The target, an HTH araC/xylS-type domain-containing protein from unclassified Acidobacteriota: MKITDFIDNHPGKVDCNLDNICKQLGLALSGRQARRVFRRAMRIGFKEYLKKSRLAFAAEQLKKTTTVPIKAIAADAGYERTAEFGRSFKSLFLLSPTEFRAVWRQNKRAA

The starting binder, a nanobody, numbered sequentially along the chain: QVQLQESGGGLVQAGGSLRLSCAASGSIYSIEYMGWYRQAPGKEREQVAGITSDGGIYYADSVKGRFTISRDNDTVYLQMNSLKPEDTAVYYCAALLYDSRRKRFGGNYWGQGTQVTVSS

A model of the two together, with the target as the first chain:
């Protein structure tokens, strides 16, 4: 789906306004029409998809590095407030960003 | 749908031990992470311990050295030694299905909880 490819390329830079996304992609759909088509195709709503894409992007950044501050990773994932990022991340991944990073770092100490 | 079945809770005197078990069934995706969480009355749910499919382990500071998490496929265990009254809580098992290669979230799932009561 063109919309999901657009989101997944740069989830932290995606405007949550589907009208704007449709214009950028050249789609002849209103934002409301695009939300209906998206939910039908993806079985989840656009806002929930974008949230999950942003948090997955952050999770992969947390795995890659132990030195980039949590605040910077949150900002790169499109969160203005680190506290909101932390709550949303924990809700989805069951771990705070700090706990998630610690678990992944401990795994790398094997061998 | 993933189902989590917890067992092993109960009443124990301070200084005693309990072993919790949680078996996950019905998953078509790999369970990347399983963990134990607890919630005492009037308090927020907190992480106790967690383990990844690759063997990464985390413990909350309040349980380090007393609790041991282990995992056998889709069953996770929590050995709780030197129990204290402040360990009294409902203990929940949780599982995370996440394919990091595809960046596909398969869901997070919670058990119904098992009561652990530590008397002084």

The site centers on a hydrophobic stretch of the target, where helical Leu92 and Phe93 lead into loop residues Leu94 and Leu95. The binder covers it with CDR3, Tyr33 of CDR1, and framework residues Tyr37 and Trp110. On one side are the target's charged Lys52, Glu60 and Lys63, and on the other CDR2 meets target Glu99, Val103 and Gln106. All structures and binding effects here are computed, and none has been tested by experiment.

The first candidate changes leucine 96 to proline and tyrosine 98 to isoleucine in CDR3. Both original residues rest on target Phe93, and the tyrosine also touches target Ala56 and hydrogen-bonds to Glu60. This variant is predicted to be a far weaker binder than the starting design, which remains the incumbent. No reliable pose emerges. Proline may distort the loop, while isoleucine lacks the tyrosine's reach and hydroxyl.

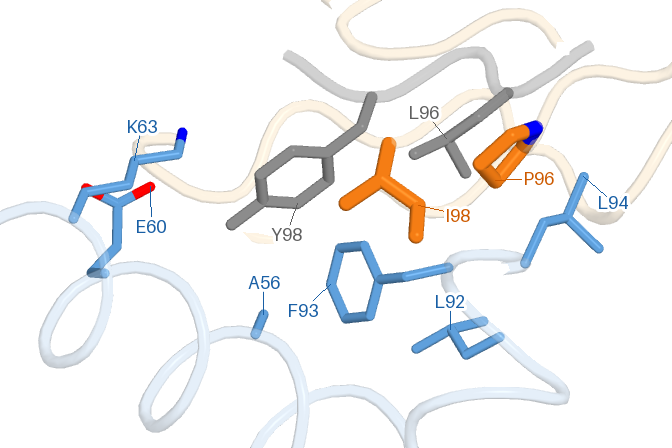
Leucine 96 to proline and tyrosine 98 to isoleucine, with old side chains gray, new ones orange, and target residues including Ala56, Glu60 and Phe93 blue. The close-ups each come from a single predicted structure, whose polar contacts are dashed; the text follows the consensus of the predictions, so the two can differ.

Next, glycine 56 to asparagine in CDR2 accompanies asparagine 108 to tyrosine in CDR3. The glycine grazes target Val103 and Asn107, while the asparagine hydrogen-bonds to the target backbone at Ser91 and Leu92 and lies against Leu94. The pair is expected to leave the nanobody much less able to bind. Its placement is uncertain, and either larger side chain could be crowding the interface.

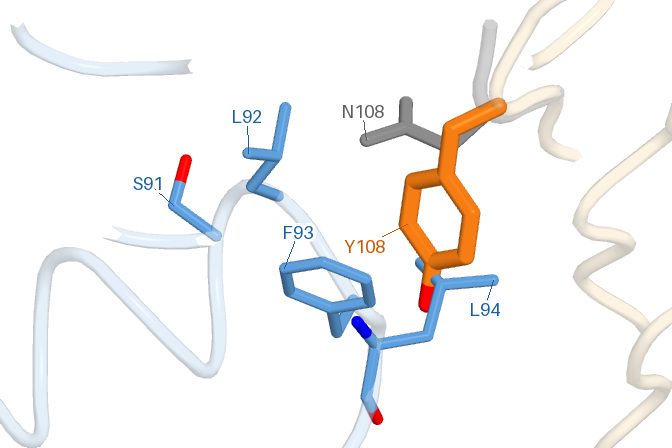
Asparagine 108 to tyrosine, overlaid on the earlier pose beside target Ser91, Leu92 and Leu94.

Isoleucine 57 to threonine comes with tyrosine 98 to tryptophan. The CDR2 isoleucine bonds through its backbone to target Gln106, and the tyrosine meets target Ala56, Glu60 and Phe93. Carrying both substitutions, the binder is predicted to bind worse than the incumbent. The model settles on no clear pose. Tryptophan may fit poorly, though its effect cannot be separated from the threonine's.

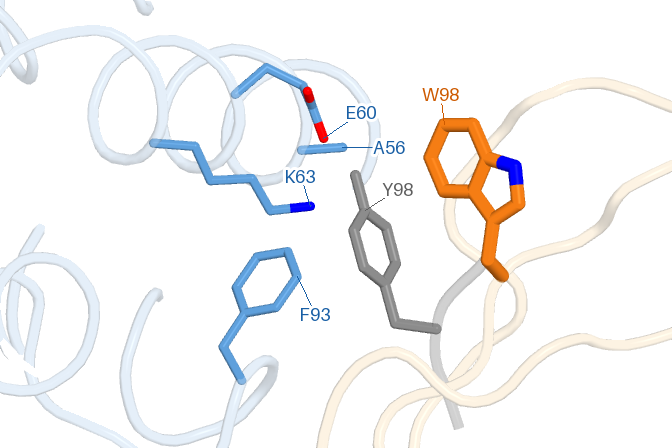
Tyrosine 98 to tryptophan near target Ala56, Glu60, Lys63 and Phe93.

A CDR3 candidate combines leucine 96 to phenylalanine, serine 100 to tyrosine, lysine 103 to glycine and phenylalanine 105 to histidine. On the target, the leucine touches Phe93, the serine bonds to Lys63, the lysine lies against Glu60, and the phenylalanine meets Lys52 and Leu92. The modeled grip is far looser than before. Without a dependable pose, the best guess is that too much of the loop's packing is disturbed at once.

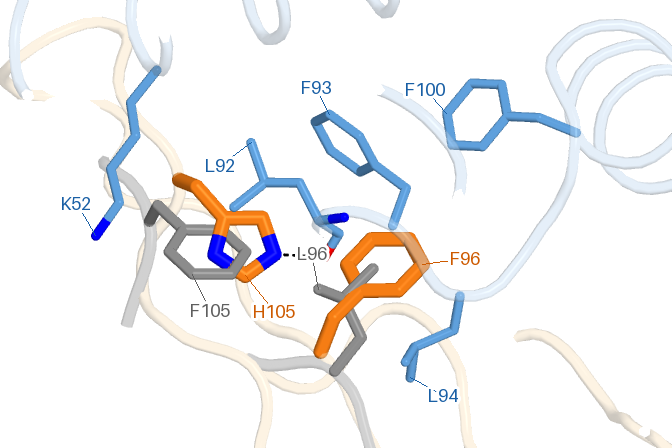
Phenylalanine 105 to histidine and leucine 96 to phenylalanine, with target Lys52, Leu92 and Phe93.

Another candidate takes glutamate 32 to lysine, tyrosine 33 to arginine, glycine 56 to proline and phenylalanine 105 to isoleucine. In CDR1, the glutamate forms a salt bridge with target Lys63 and the tyrosine covers target Leu94 and Leu95. The glycine skims target Val103 and Asn107, and the phenylalanine meets target Lys52 and Leu92. Swapped into the incumbent, these changes severely impair predicted binding. New contacts cannot be assigned, but positive charges facing a lysine and a pair of leucines are plausible liabilities.

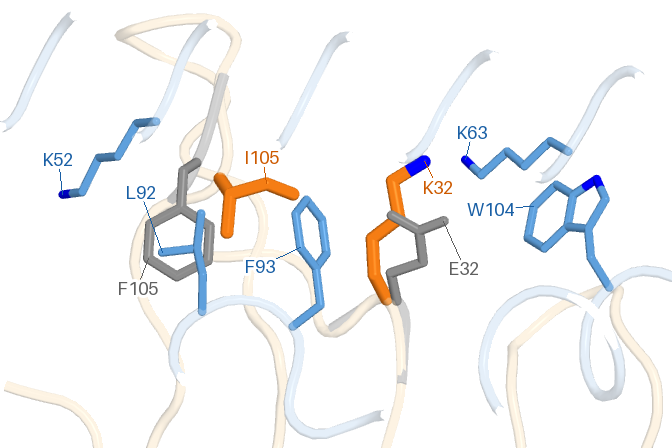
Phenylalanine 105 to isoleucine and glutamate 32 to lysine, overlaid on the earlier pose with target Lys52, Lys63 and Leu92.

Within CDR2, aspartate 54 to glycine is paired with isoleucine 57 to threonine. The aspartate only brushes target Trp104 and Asn107, and the isoleucine's backbone bonds to target Gln106. Predicted engagement of the target intensifies. Binder Gly54 makes a backbone-to-backbone hydrogen bond with target Lys108, while the threonine keeps the Gln106 bond. Binder Tyr33 trades target Leu94 for Val103 and Trp104. Glycine's flexibility may let the loop approach more closely. Both substitutions pass into the new incumbent.

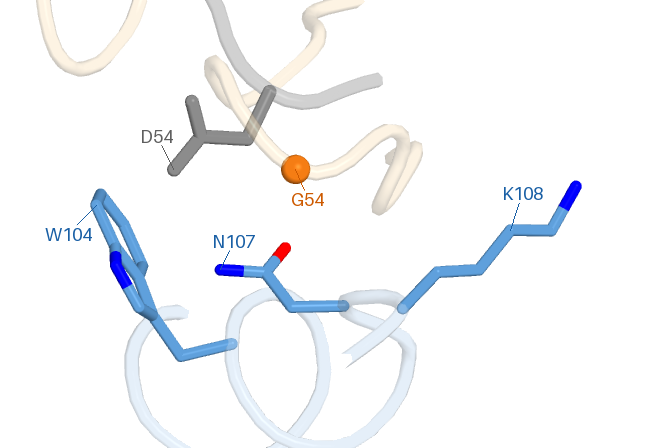
Aspartate 54 to glycine beside target Trp104, Asn107 and Lys108.

Glycine 56 to methionine is tried with asparagine 108 to serine. The glycine's backbone now bonds to target Asn107, and the asparagine bonds to the backbone of target Leu92 while touching Leu94. As a variant of the incumbent, this is computed to be a much weaker binder. It has no trustworthy pose. Methionine may disrupt a turn suited to glycine, and serine offers less surface for packing.

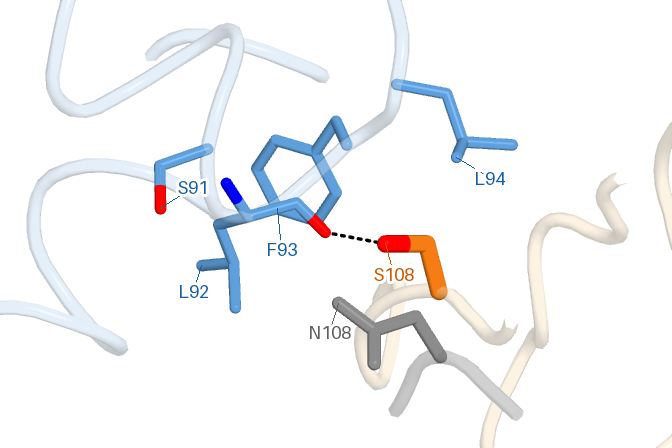
Asparagine 108 to serine, with target Ser91 through Leu94.

At the base of CDR3, the substitutions are alanine 94 to threonine and alanine 95 to threonine. Each alanine makes only glancing contact with target Leu94. The variant is predicted to be far less able to bind. Binder Thr94 still just grazes that leucine, and binder Thr95 has no lasting contact. The pose shifts, parting binder Thr52 from target Val103 and binder Leu96 from target Leu94. Branched side chains here probably alter how the loop sits.

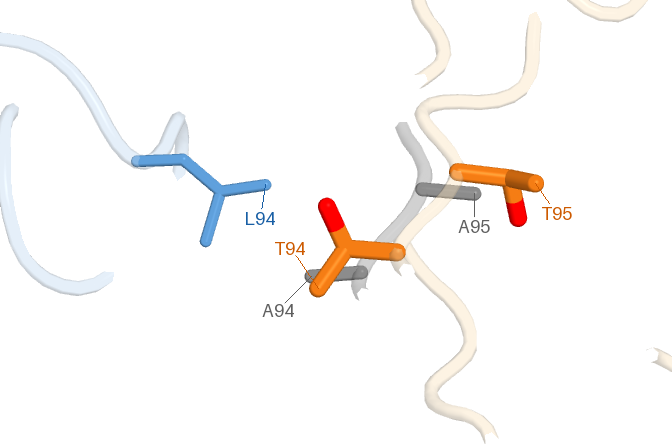
Alanine 94 to threonine and alanine 95 to threonine near target Leu94.

Threonine 52 to phenylalanine comes with leucine 96 to isoleucine. The CDR2 threonine nestles against target Val103 and Trp104 and bonds to Asn107, while the leucine meets target Phe93 and Leu94. With this pair, the binder is expected to bind far worse than the incumbent. The pose is unresolved. A phenyl ring cannot replace the threonine's hydroxyl and may be too large for its space.

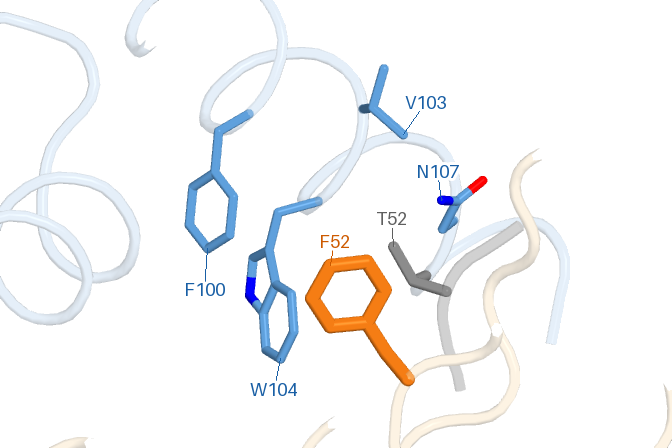
Threonine 52 to phenylalanine among target Phe100, Val103, Trp104 and Asn107.

The next candidate changes threonine 57 to arginine and phenylalanine 105 to glycine. The threonine's backbone bonds to target Gln106, and the ring lies on target Leu92 and Phe93. The predicted grip is looser than before. Arginine preserves the backbone bond, but glycine scarcely reaches target Lys52, Ala56 and Phe93, and binder Gly54 loses its bond to target Lys108. These losses seem to outweigh gains such as a hydrogen bond from binder Gln47 to target Glu99.

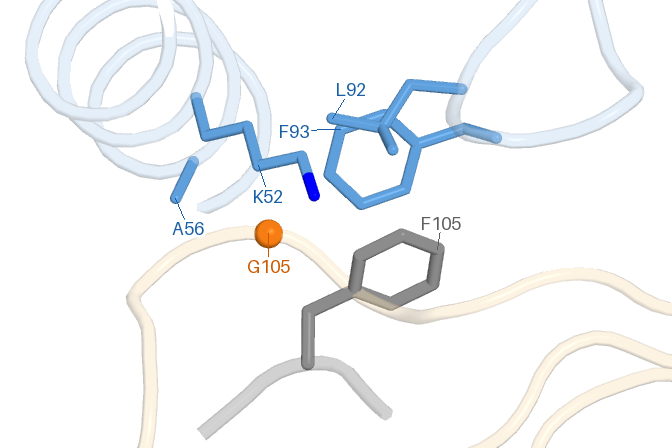
Phenylalanine 105 to glycine near target Lys52, Ala56, Leu92 and Phe93, with the old binder overlaid on the new pose.

Serine 53 to aspartate in CDR2 joins arginine 104 to tyrosine in CDR3. The serine has no stable target contact, whereas the arginine forms a salt bridge with target Asp8 and a hydrogen bond with target Tyr49. Placed in the incumbent, the pair boosts predicted binding. The tyrosine settles on target Ala56 and Phe93 and bonds to Lys63, while the aspartate only brushes target Asn107. Binder Phe105 leaves target Leu92 and Phe93 for Tyr49. A ring with a polar tip plausibly suits this partly hydrophobic surface, although neither substitution is tested alone. Both are carried forward.

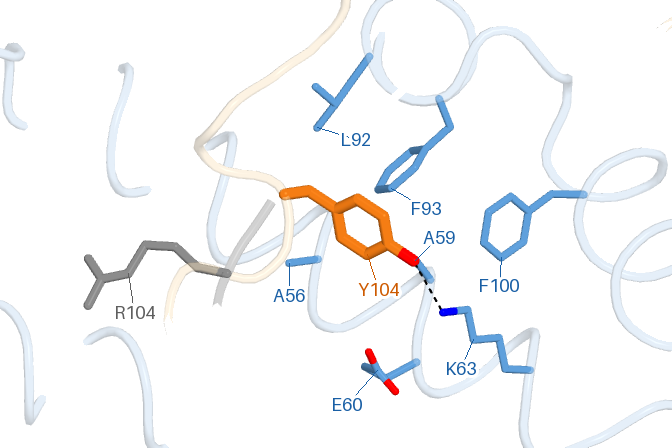
Arginine 104 to tyrosine near target Ala56, Lys63 and Phe93, with the old binder overlaid on the new pose.

Glycine 54 to aspartate, threonine 57 to alanine, lysine 103 to glycine and phenylalanine 105 to tryptophan come together. On the target, the glycine bonds to Lys108, the threonine bonds to Gln106 through backbone and side chain, the lysine skims Ala56 and Glu60, and the phenylalanine lies against Tyr49, Lys52 and Ser53. The result is modeled as a far weaker binder. Those CDR2 hydrogen bonds disappear, and the tryptophan meets target Lys52 and Phe93 without the phenylalanine's backbone bond to Lys52. Lost hydrogen bonding is a likely contributor.

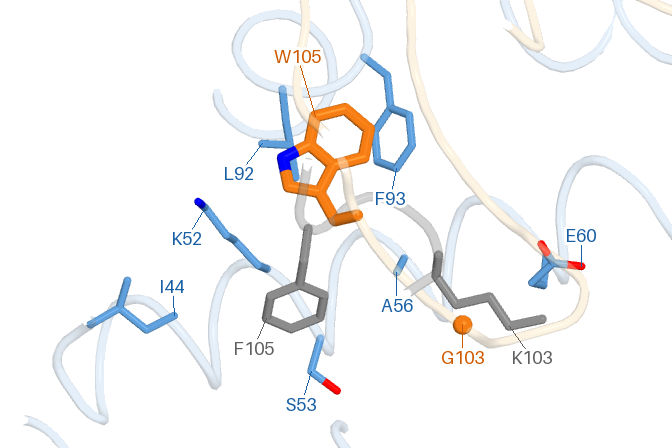
Phenylalanine 105 to tryptophan and lysine 103 to glycine, with target Lys52, Ala56, Glu60 and Phe93.

Arginine 102 to tyrosine and glycine 106 to arginine replace CDR3 residues that make no persistent contact with the target. The changes are expected to leave the binder less able to bind. The tyrosine finds no partner, and the new arginine bonds through its backbone to target Lys52. Binder Phe105 gains target Ala56 and Phe93, but binder Tyr104 loses target Ala56 and Lys63, suggesting a rearrangement that costs more than it returns.

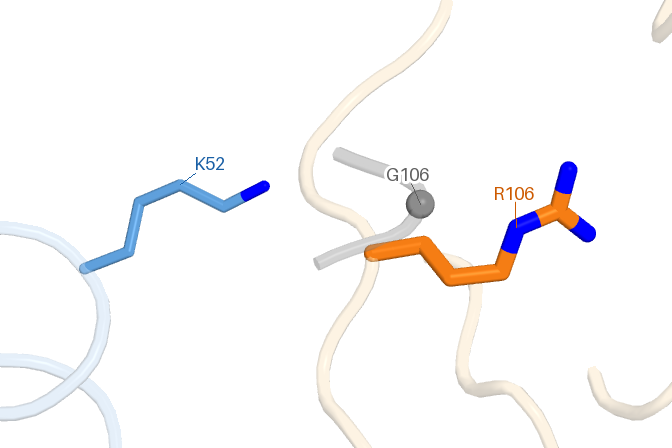
Glycine 106 to arginine beside target Lys52.

A further candidate takes glycine 54 to arginine, threonine 57 to leucine, tyrosine 58 to aspartate and alanine 95 to valine. The glycine and threonine bond to target Lys108 and Gln106 respectively, the CDR2 tyrosine rests on target Leu95 and Glu99, and the alanine grazes target Leu94. So altered, the binder is predicted to bind far worse than the incumbent. The Lys108 bond is gone, leucine keeps only the backbone bond, and valine adds no packing. The aspartate sits close to target Glu99, where like charges probably repel.

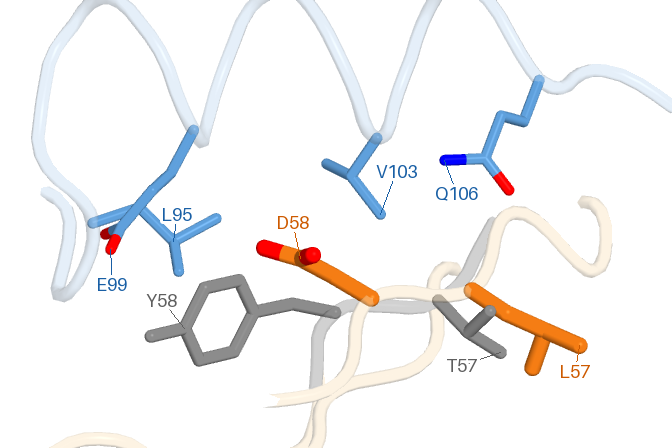
Tyrosine 58 to aspartate and threonine 57 to leucine, with target Leu95, Glu99 and Gln106.

Glutamate 32 to tryptophan is combined with threonine 57 to isoleucine, tyrosine 58 to arginine and leucine 96 to methionine. On the target, the glutamate pairs with Lys63 and touches Trp104, the threonine bonds to Gln106, the tyrosine covers Leu95 and Glu99, and the leucine meets Phe93. The computed grip is much looser. The new contacts look reasonable: tryptophan lies against target Leu95, Phe100 and Trp104, arginine forms a salt bridge with target Glu99, and methionine reaches target Phe93 and Leu94. However, the Lys63 salt bridge and the side-chain bond to Gln106 vanish, and binder Tyr33 and Thr52 lose target Trp104. The added bulk may displace better-fitting neighbors.

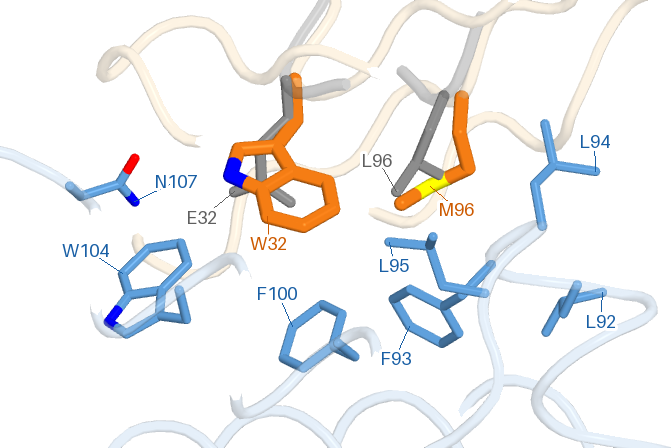
Glutamate 32 to tryptophan and leucine 96 to methionine, with target Phe93, Leu94, Leu95, Phe100 and Trp104.

Arginine 102 to tyrosine and glycine 106 to arginine return, now with glycine 107 to aspartate and asparagine 108 to proline. Binder Arg102 and Gly106 have no steady partners, Gly107 brushes target Leu92, and the asparagine bonds to the target backbone at Ser91 and Leu92 while touching Leu94. Modeled engagement strengthens, and all four substitutions are kept. The aspartate forms a salt bridge with target Lys52, despite lying near target Glu48, and the proline sits on target Leu92 and Leu94. The arginine makes only light contact. Binder Tyr102 now reaches target Met42 and Arg43, while binder Tyr104 moves onto target Ile44, Tyr49 and Lys52 and bonds to the Met42 backbone. Binder Glu32 gives up its salt bridge. Since the first two substitutions alone lower predicted binding, the aspartate, the proline or both appear to make the difference, perhaps by reshaping CDR3 so that its tyrosines reach a new patch.

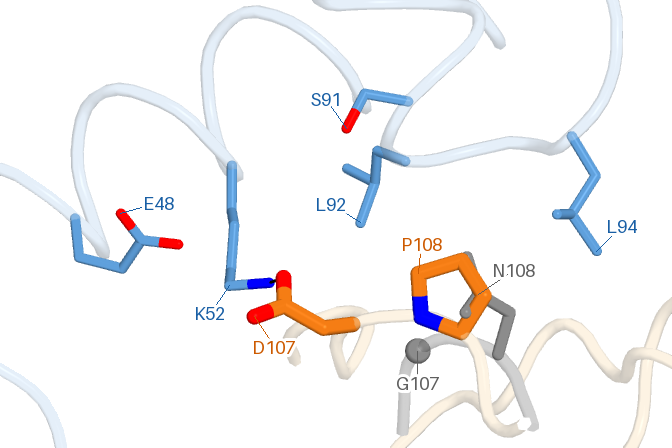
Asparagine 108 to proline and glycine 107 to aspartate, with target Glu48, Lys52, Leu92 and Leu94.

This incumbent is the best design overall, predicted to bind far better than the start: QVQLQESGGGLVQAGGSLRLSCAASGSIYSIEYMGWYRQAPGKEREQVAGITDGGGTYYADSVKGRFTISRDNDTVYLQMNSLKPEDTAVYYCAALLYDSRYKYFRDPYWGQGTQVTVSS

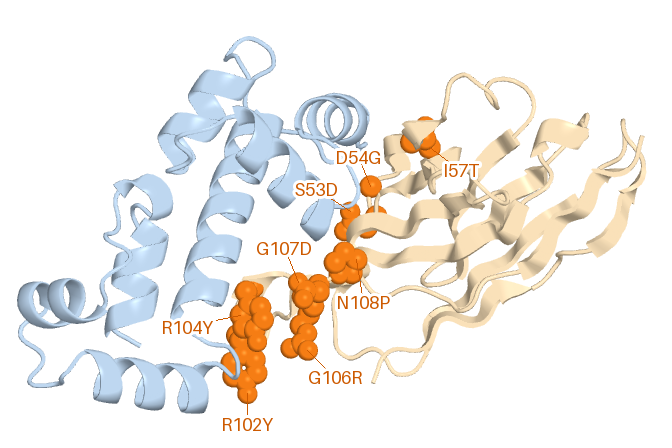
The final complex, with the target pale blue, the binder pale orange, and side chains that differ from the start as orange spheres.

The predictions favor a binder that covers the target's Leu92 to Leu95 stretch with aromatic and nonpolar side chains, here Tyr33, Tyr37, Tyr58, Ala94, Leu96, Phe105, Pro108 and Trp110. Binder Tyr37 and Gln47 also hydrogen-bond to that stretch's backbone. Along target Trp104 to Lys108, small CDR2 residues that permit close hydrogen bonding are preferred, with threonine at binder positions 52 and 57 and glycine at 54 and 56. In CDR3, the favored combination places tyrosines at 102 and 104 against the target's Met42 to Ile44 loop, with aspartate at 107 facing target Lys52 and proline at 108.

The predictions argue against bulk at binder positions 32, 52, 54 and 56, branching at 94 and 95, an acid facing target Glu99, and replacement of binder Leu96, Tyr98 or Phe105. These cautions rest on grouped substitutions, so each is an inference, and a change that is unfavorable in one setting can belong to a favorable design once its neighbors change too.